Client: The target is the bacterial toxin Doc (death on curing protein): MKIHWSVIAEDDLDAIYDYIAQDQPKNAERFTDKLVDSVEPLQDNPYMGRPVPEAEDRNDVRELIQQGYRILYLVQAEREQIQILTIFHGSLNLAGFPTKPWEV

The starting nanobody is: EVQLVESGGGVVQPGRSLRLSCAASGFTISIAIMHWVRQAPGKGLEWIGNIYLRGYTQYNPSLKSLVTISRDDSTNTLYLQMNSLRAEDTAIYYCARQDFFSMELAYWGKGTLVTVSS

Predicted complex (target, then binder):
Amino acid sequence: MKIHWSVIAEDDLDAIYDYIAQDQPKNAERFTDKLVDSVEPLQDNPYMGRPVPEAEDRNDVRELIQQGYRILYLVQAEREQIQILTIFHGSLNLAGFPTKPWEV
Amino acid sequence: EVQLVESGGGVVQPGRSLRLSCAASGFTISIAIMHWVRQAPGKGLEWIGNIYLRGYTQYNPSLKSLVTISRDDSTNTLYLQMNSLRAEDTAIYYCARQDFFSMELAYWGKGTLVTVSS
Repeated sequence: MKIHWSVIAEDDLDAIYDYIAQDQPKNAERFTDKLVDSVEPLQDNPYMGRPVPEAEDRNDVRELIQQGYRILYLVQAEREQIQILTIFHGSLNLAGFPTKPWEV
Repeated sequence: EVQLVESGGGVVQPGRSLRLSCAASGFTISIAIMHWVRQAPGKGLEWIGNIYLRGYTQYNPSLKSLVTISRDDSTNTLYLQMNSLRAEDTAIYYCARQDFFSMELAYWGKGTLVTVSS
């Protein structure tokens, strides 16, 4: 399957980079590169991530956990595509979002 | 050097609103995870809420309808809006920055006192 990065997920990656770079500029690229690299196996293993607990009944909404971050993605089997929806720290309560990433 | 300075506290009557400020220096608050926490006299710390990197906010469920967290990037300032204040909202209010790797609230201001009193 092809991997597509949403605008939201790209913005999240940039924000994570900038956050790290404020204190540890050398680690910002290494950390964010690991996030990007972690999604590449999804091309051949779309369901390797676990179901997102907050997205009950949605088997097509999955997540990877990398370095304490949740990488949410949507499996679009009809399109042979995986859409990376958002990346956020596991301490963030997804229930507090005004719109869930998979609903837009 | 990271510094956080809270302001806007004082004596306020029940039912009124109050906005607290947290001036940040030594870092950019719009690309950090910032929290508000309070401590009532003789009590432990109570988490109020946070604002995440892209402006997403989360709140303590017991306070969710009474508080709003925002920030102003041009002044590098975090805000806490509190509405319908009650006597039990009397506390020292702190802003804090979350450390990226430990996930702990590593940088704290000295706090600002809010007293809700008739």

Consultant: Every structure and outcome here is a computed prediction, and no binding has been measured.

Client: Numbering each chain sequentially, is the nanobody variant Ala32Ser/Tyr52Leu/Gln58Glu expected to keep, gain or lose binding?

Consultant: It is expected to keep it. Ser32 trades packing against target Tyr19 for a hydrogen bond to target Gln22. Leu52 still touches target Leu92 but loses the tyrosine's contact with target Phe88 and its bond to the target's His89 backbone. Glu58 preserves the bond to the target's Asn93 backbone. With no net gain, the starting design remains the parent sequence.

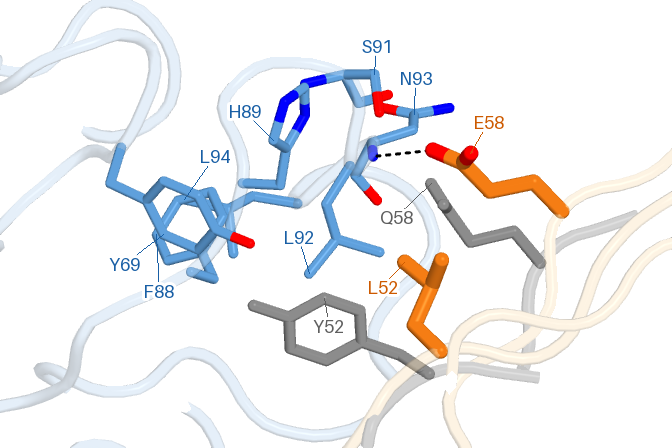
Gln58Glu and Tyr52Leu near target His89, Leu92 and Asn93, with old side chains gray, new ones orange and target residues blue. Only one of the repeated predictions is pictured each time, with dashes for its possible hydrogen bonds; the discussion ignores those that don't recur across predictions.

Client: How is predicted binding affected by Gln58Leu/Phe101Ser?

Consultant: Negatively. The variant has no reliable pose, so any explanation is inference. In the parent sequence, Phe101 of CDR3 rests against target Ile20, Gln24 and Phe31, a largely hydrophobic patch that small, polar serine would cover poorly. Leu58 also lacks a side chain capable of hydrogen bonding.

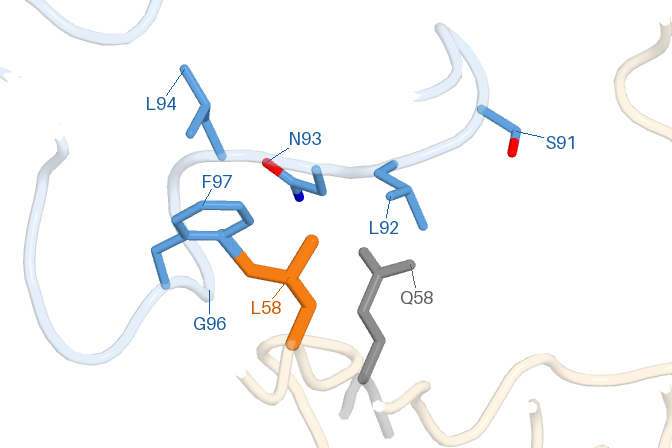
Gln58Leu beside target Leu92 and Asn93.

Client: True or false: Tyr52Phe/Arg54Ser would cost the nanobody some predicted binding.

Consultant: True, a loss is predicted. Its placement is uncertain, but serine cannot reproduce the salt bridge from Arg54 in CDR2 to target Asp12, and Phe52 lacks the hydroxyl that bonds to the target's His89 backbone. Either could contribute.

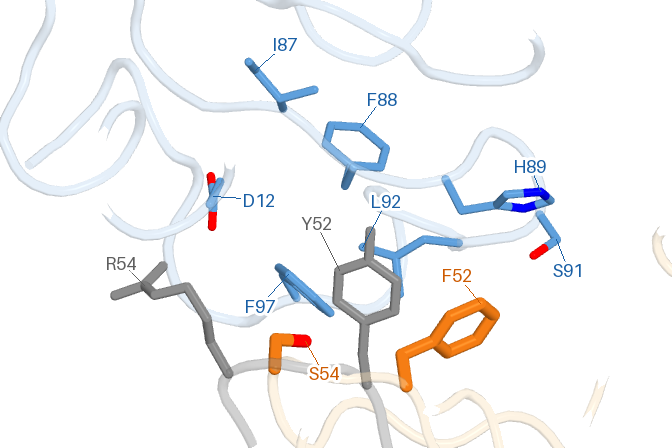
Tyr52Phe and Arg54Ser with target Asp12, His89 and Leu92.

Client: Before I order Ile31Pro/Tyr52Trp/Arg97Lys, is it expected to hurt binding?

Consultant: No, it is predicted to be essentially neutral, and the parent sequence stays. There, Ile31 of CDR1 lies against target Asp18 and Gln22, while Arg97 pairs with target Asp23. Lysine keeps that positive charge, but without a trustworthy pose I cannot say which contacts survive.

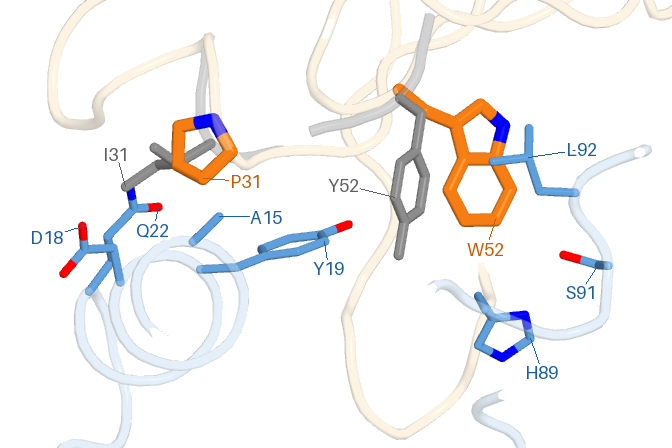
Tyr52Trp and Ile31Pro with target Asp18, Gln22, His89 and Leu92.

Client: Should I expect Tyr52Arg/Phe100Leu/Phe101Arg to keep, gain or lose binding?

Consultant: Expect it to lose binding. The parent's Phe100 and Phe101 together cover target Ile16, Tyr19, Ile20, Phe31 and Tyr69. No dependable pose emerges, but removing three aromatic rings and bringing two charges to mostly nonpolar surfaces is a plausible cause.

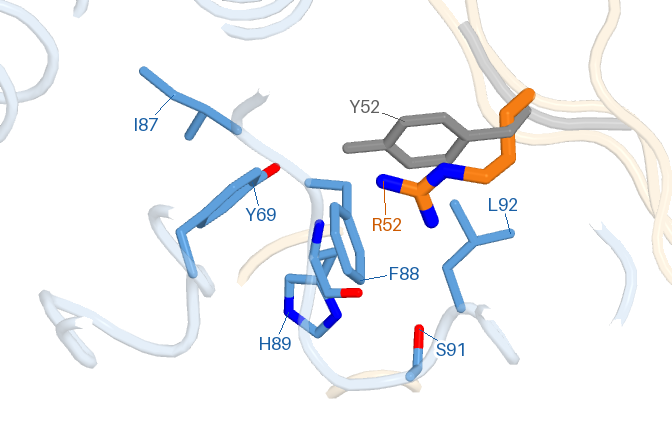
Tyr52Arg, laid onto the parent's pose, near target Phe88, His89 and Leu92.

Client: What does Tyr52Leu/Thr57Tyr do to modelled binding?

Consultant: It weakens it. The parent's Thr57 only grazes target Gly96, and a bulky tyrosine may not fit there. Leu52 is tolerated in the first round, which casts suspicion on Tyr57, but the accompanying mutations differ and this pose is unresolved.

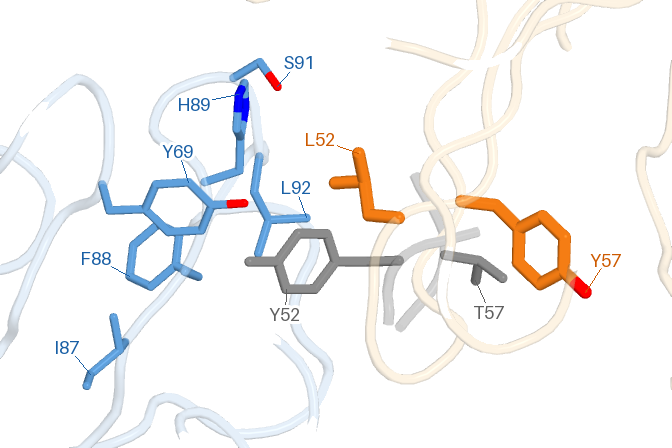
Tyr52Leu and Thr57Tyr with target Phe88, His89 and Leu92.

Client: True or false: Arg54Ile/Asp99Phe is predicted to cost some binding.

Consultant: True, predicted binding falls. Ile54 cannot pair with target Asp12, again suggesting that the charge matters. The parent's Asp99 merely brushes target Tyr19, and with the variant's position unclear, the contacts do not reveal its share.

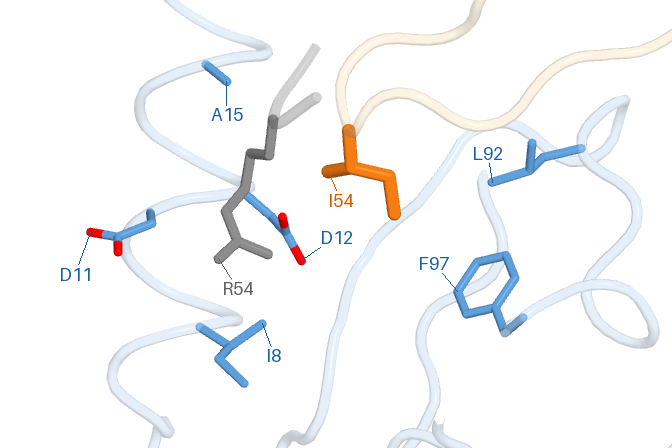
Arg54Ile near target Ile8, Asp12 and Phe97.

Client: Before Tyr52Glu/Leu53Pro/Met103Lys goes on the order sheet, does it hurt predicted binding?

Consultant: Yes, predicted binding suffers. The parent's Leu53 sits against Ala15, Ile16 and Tyr19 on a target helix, and its Met103 touches target His89. Proline could distort CDR2, while the other mutations put charges where uncharged side chains packed. That is conjecture, since no firm pose is available.

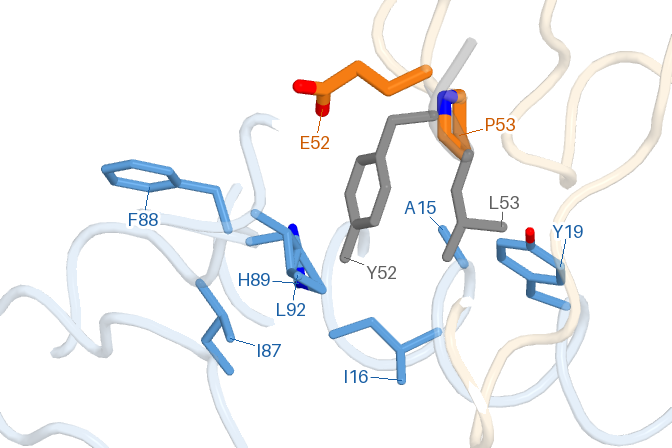
Tyr52Glu and Leu53Pro with target Ala15, Tyr19, Phe88 and Leu92.

Client: Is Tyr52Arg/Asp99Leu expected to keep, gain or lose binding?

Consultant: It is expected to lose binding. Arg52 may be a poor substitute for a ring against target Phe88 and Leu92, and Asp99 might help shape CDR3. The modelled complex is too uncertain to confirm either idea.

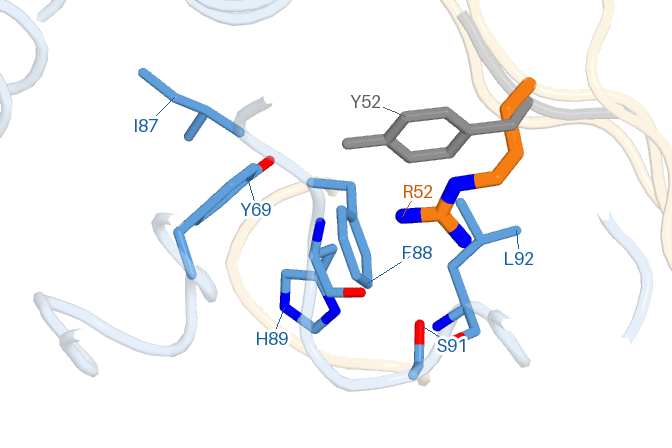
Tyr52Arg, superimposed on the parent's pose, beside target Phe88 and Leu92.

Client: How does computed binding respond to Phe27Tyr/Gln58His/Asp99Val?

Consultant: It drops, so the parent sequence is still the starting design. Of these binder positions, only Gln58 makes substantial contact, with target Leu92 and Asn93. Histidine may not match its hydrogen bond geometry, but Asp99 is also replaced again, and the variant cannot be placed reliably.

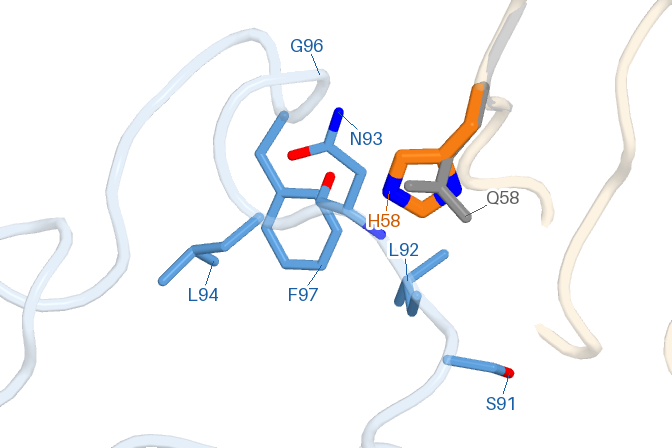
Gln58His, laid onto the parent's pose, near target Leu92 and Asn93.

Client: True or false: Ile31Val/Tyr52Phe/Gln58Asn would cost some predicted binding.

Consultant: False, it is predicted to be retained, though the mutations are not carried forward. Val31 shifts from target Gln22 toward Ala15. Phe52 lies against target His89, Ser91 and Leu92 without the hydrogen bond, and the shorter Asn58 hardly reaches the target. A new bond from the binder's Ile33 backbone to target Tyr19 may compensate. Tolerance of Phe52 here points toward Arg54Ser as the problem in round three.

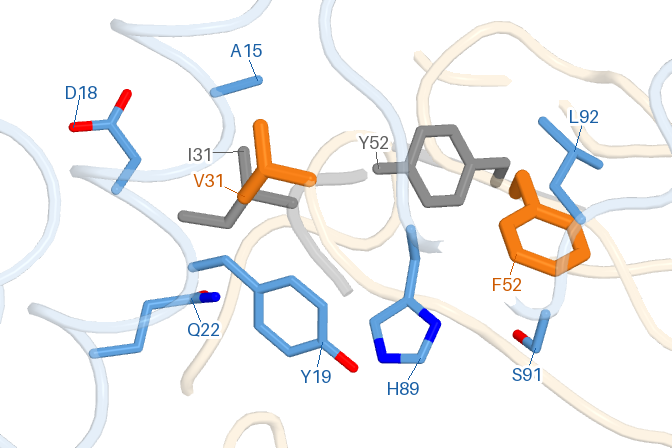
Tyr52Phe and Ile31Val with target Ala15, Asp18, His89 and Leu92.

Client: Before I order Ile31Val/Met103Ala, is it expected to hurt binding?

Consultant: No, it is predicted to help, and it becomes the parent sequence. Val31 nestles against target Ala15, Asp18 and Tyr19, while Ala103 nearly lets go of target His89. Binder Gln98 gains a hydrogen bond to target Ser91, and the Phe100 backbone gains one to target Tyr69, although binder Tyr52 loses its bond. The smaller side chains may let the loops settle differently, but neither mutation is tested alone.

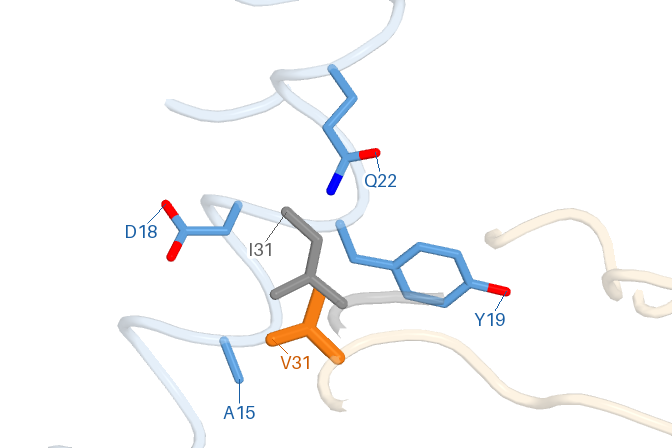
Ile31Val beside target Ala15, Asp18, Tyr19 and Gln22.

Client: Would Val31Trp/Tyr56Phe/Phe100Val be expected to keep, gain or lose binding?

Consultant: It is expected to gain, and all three mutations enter the parent sequence. Trp31 lies against target Asp18 and Gln22, bonding to the latter through its backbone. Val100 preserves the contacts with target Tyr19, Ile20 and Tyr69, whereas Phe56 loses steady contact with target Phe97 and Pro98. Binder Ile33 and Leu53 regain target Tyr19, and Tyr52 recovers its hydrogen bond, which may account for the gain.

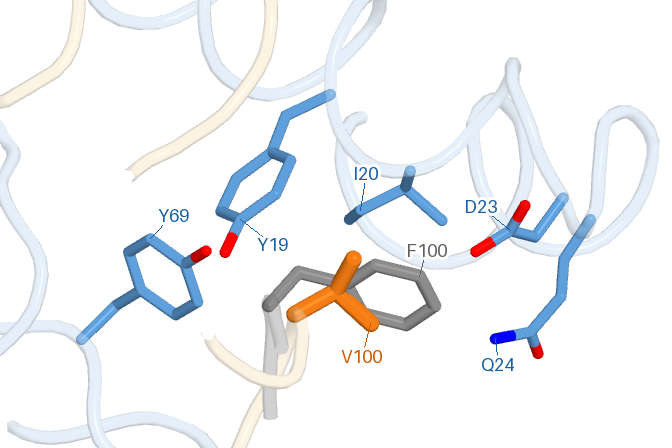
Phe100Val near target Tyr19, Ile20 and Tyr69.

Client: How is predicted binding affected by Trp31Val/Gly55Asn/Val100Phe?

Consultant: Very positively, making this the new parent sequence. Asn55 reaches target Pro98, where glycine had no steady contact. Phe100 extends to target Asp23 and Gln24, Val31 returns to target Ala15 and Tyr19, and binder Tyr52 moves from target Phe88 to Phe97. Two mutations are reversions, so this design differs from round twelve's only by Gly55Asn/Tyr56Phe. That pair's advantage may come from a better fit of CDR2 against the target's Phe97 and Pro98 loop.

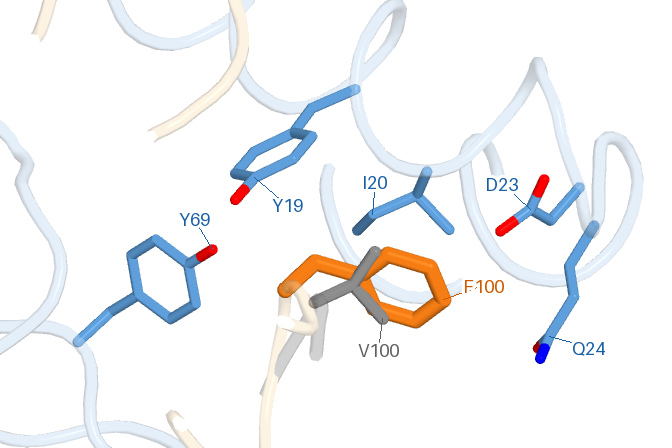
Val100Phe with target Tyr19, Ile20, Asp23, Gln24 and Tyr69.

Client: True or false: Tyr52His/Phe100Tyr/Tyr107Asn is predicted to cost some binding.

Consultant: True, and the predicted loss is large. His52 keeps target Leu92 but loses Phe97, and Asn107 gives up the tyrosine's hydrogen bond to target Asp23. Tyr100 forms its own bond to that aspartate, apparently without making up the difference.

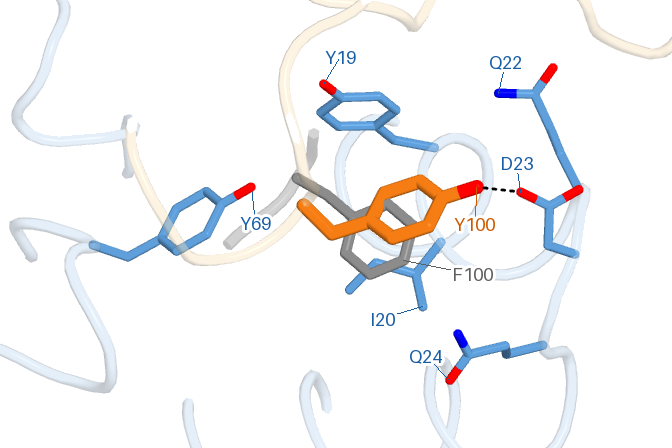
Phe100Tyr beside target Tyr19, Ile20 and Asp23.

Client: Before I add Ile33Tyr/Tyr52Leu/Arg54Trp to the order, does it hurt predicted binding?

Consultant: Yes, predicted binding suffers badly. The parent's Arg54 pairs with target Asp12, bonds to target Thr86 and lies along target Ile8 and Phe97, a combination tryptophan cannot supply. Tyr33 might also crowd the space between target Tyr19 and Leu92. Both are inferences, as the variant has no credible pose.

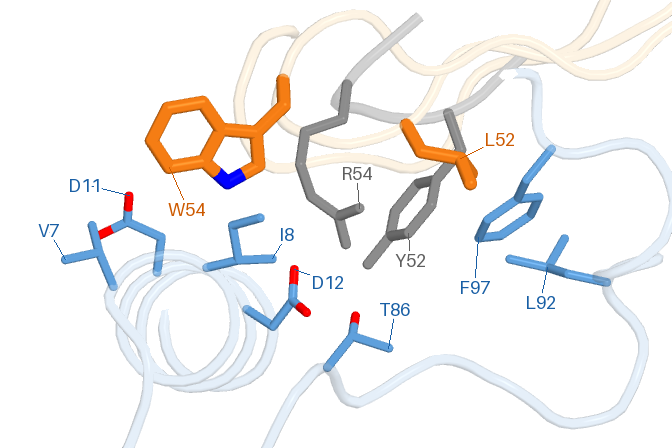
Arg54Trp and Tyr52Leu with target Ile8, Asp12, Thr86 and Phe97.

Client: Is Val31Leu/Arg54Ile/Asn55Trp expected to keep, gain or lose binding?

Consultant: It is expected to lose a great deal. Ile54 makes no lasting contact, so the salt bridge is gone, and Leu31 retains only target Asp18. Trp55 covers target Phe97 and Pro98, but binder Tyr52 loses its hold on that phenylalanine. Losing the arginine is a likely contributor, in line with its other replacements.

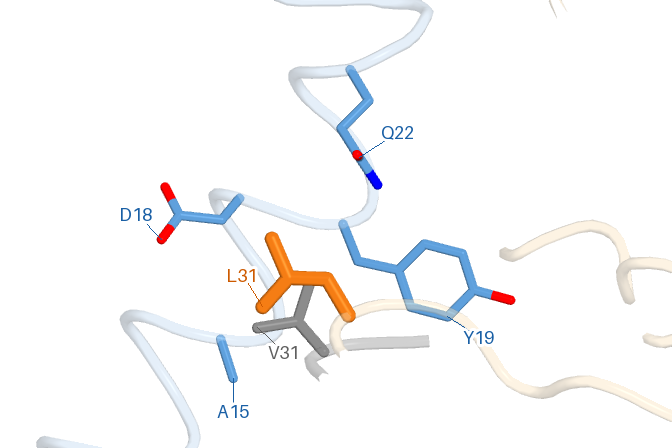
Val31Leu near target Ala15, Asp18 and Tyr19.

Client: What does Val31Tyr/Gln98Phe/Asp99Gln do to modelled binding?

Consultant: It lowers it sharply, and the parent sequence stands. Phe98 touches target Tyr19 and His89 but forfeits the hydrogen bond to target Ser91. Tyr31 no longer packs against target Tyr19, and the binder's Ile33 backbone loses its bond to that residue. Gln99 remains peripheral. Added packing by CDR3 seems not to repay the lost polar contacts.

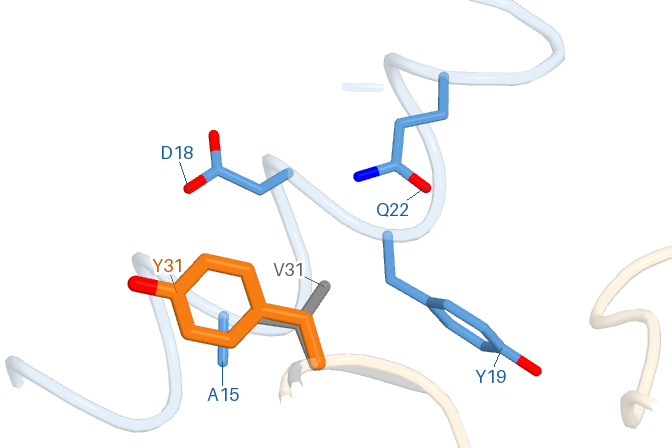
Val31Tyr beside target Ala15, Asp18 and Tyr19.

Client: Which design comes out best overall?

Consultant: The one from round fourteen, predicted to bind far better than the start, with a confidently modelled interface. It carries Ile31Val/Gly55Asn/Tyr56Phe/Met103Ala: EVQLVESGGGVVQPGRSLRLSCAASGFTISVAIMHWVRQAPGKGLEWIGNIYLRNFTQYNPSLKSLVTISRDDSTNTLYLQMNSLRAEDTAIYYCARQDFFSAELAYWGKGTLVTVSS

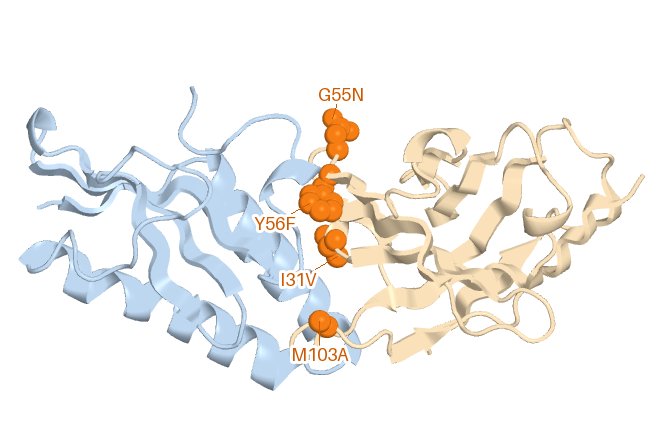
The final complex, with the target pale blue, the binder pale orange and side chains that differ from the start as orange spheres.

Client: What does this target want from a binder?

Consultant: The predictions favor gripping both the target helix around Tyr19 and the stretch from His89 to Pro98. On the helix side, they favor nonpolar binder side chains: Val31 and Ile33 against target Tyr19, and Phe100 and Phe101 around target Ile20. Positions 31 and 100 have some latitude, since tryptophan and valine, respectively, appear there in an improved variant.

They also favor partners for the target's acids: binder Arg54 for Asp12, and binder Arg97 and Tyr107 for Asp23. Along the second stretch, the binder's aromatic Tyr52 and Phe56 cover target Leu92 and Phe97, and its Asn55 meets target Pro98. Binder Gln58 and Gln98 supply hydrogen bonds to the target's Asn93 backbone and Ser91, while a small residue suffices at binder position 103.

The predictions argue against replacing binder Arg54, putting a charge at 52 or making 101 polar. Every variant replacing binder Asp99 also fares worse, although its contacts do not explain why. All of these mutations come in combinations, so the case for any single position remains an inference.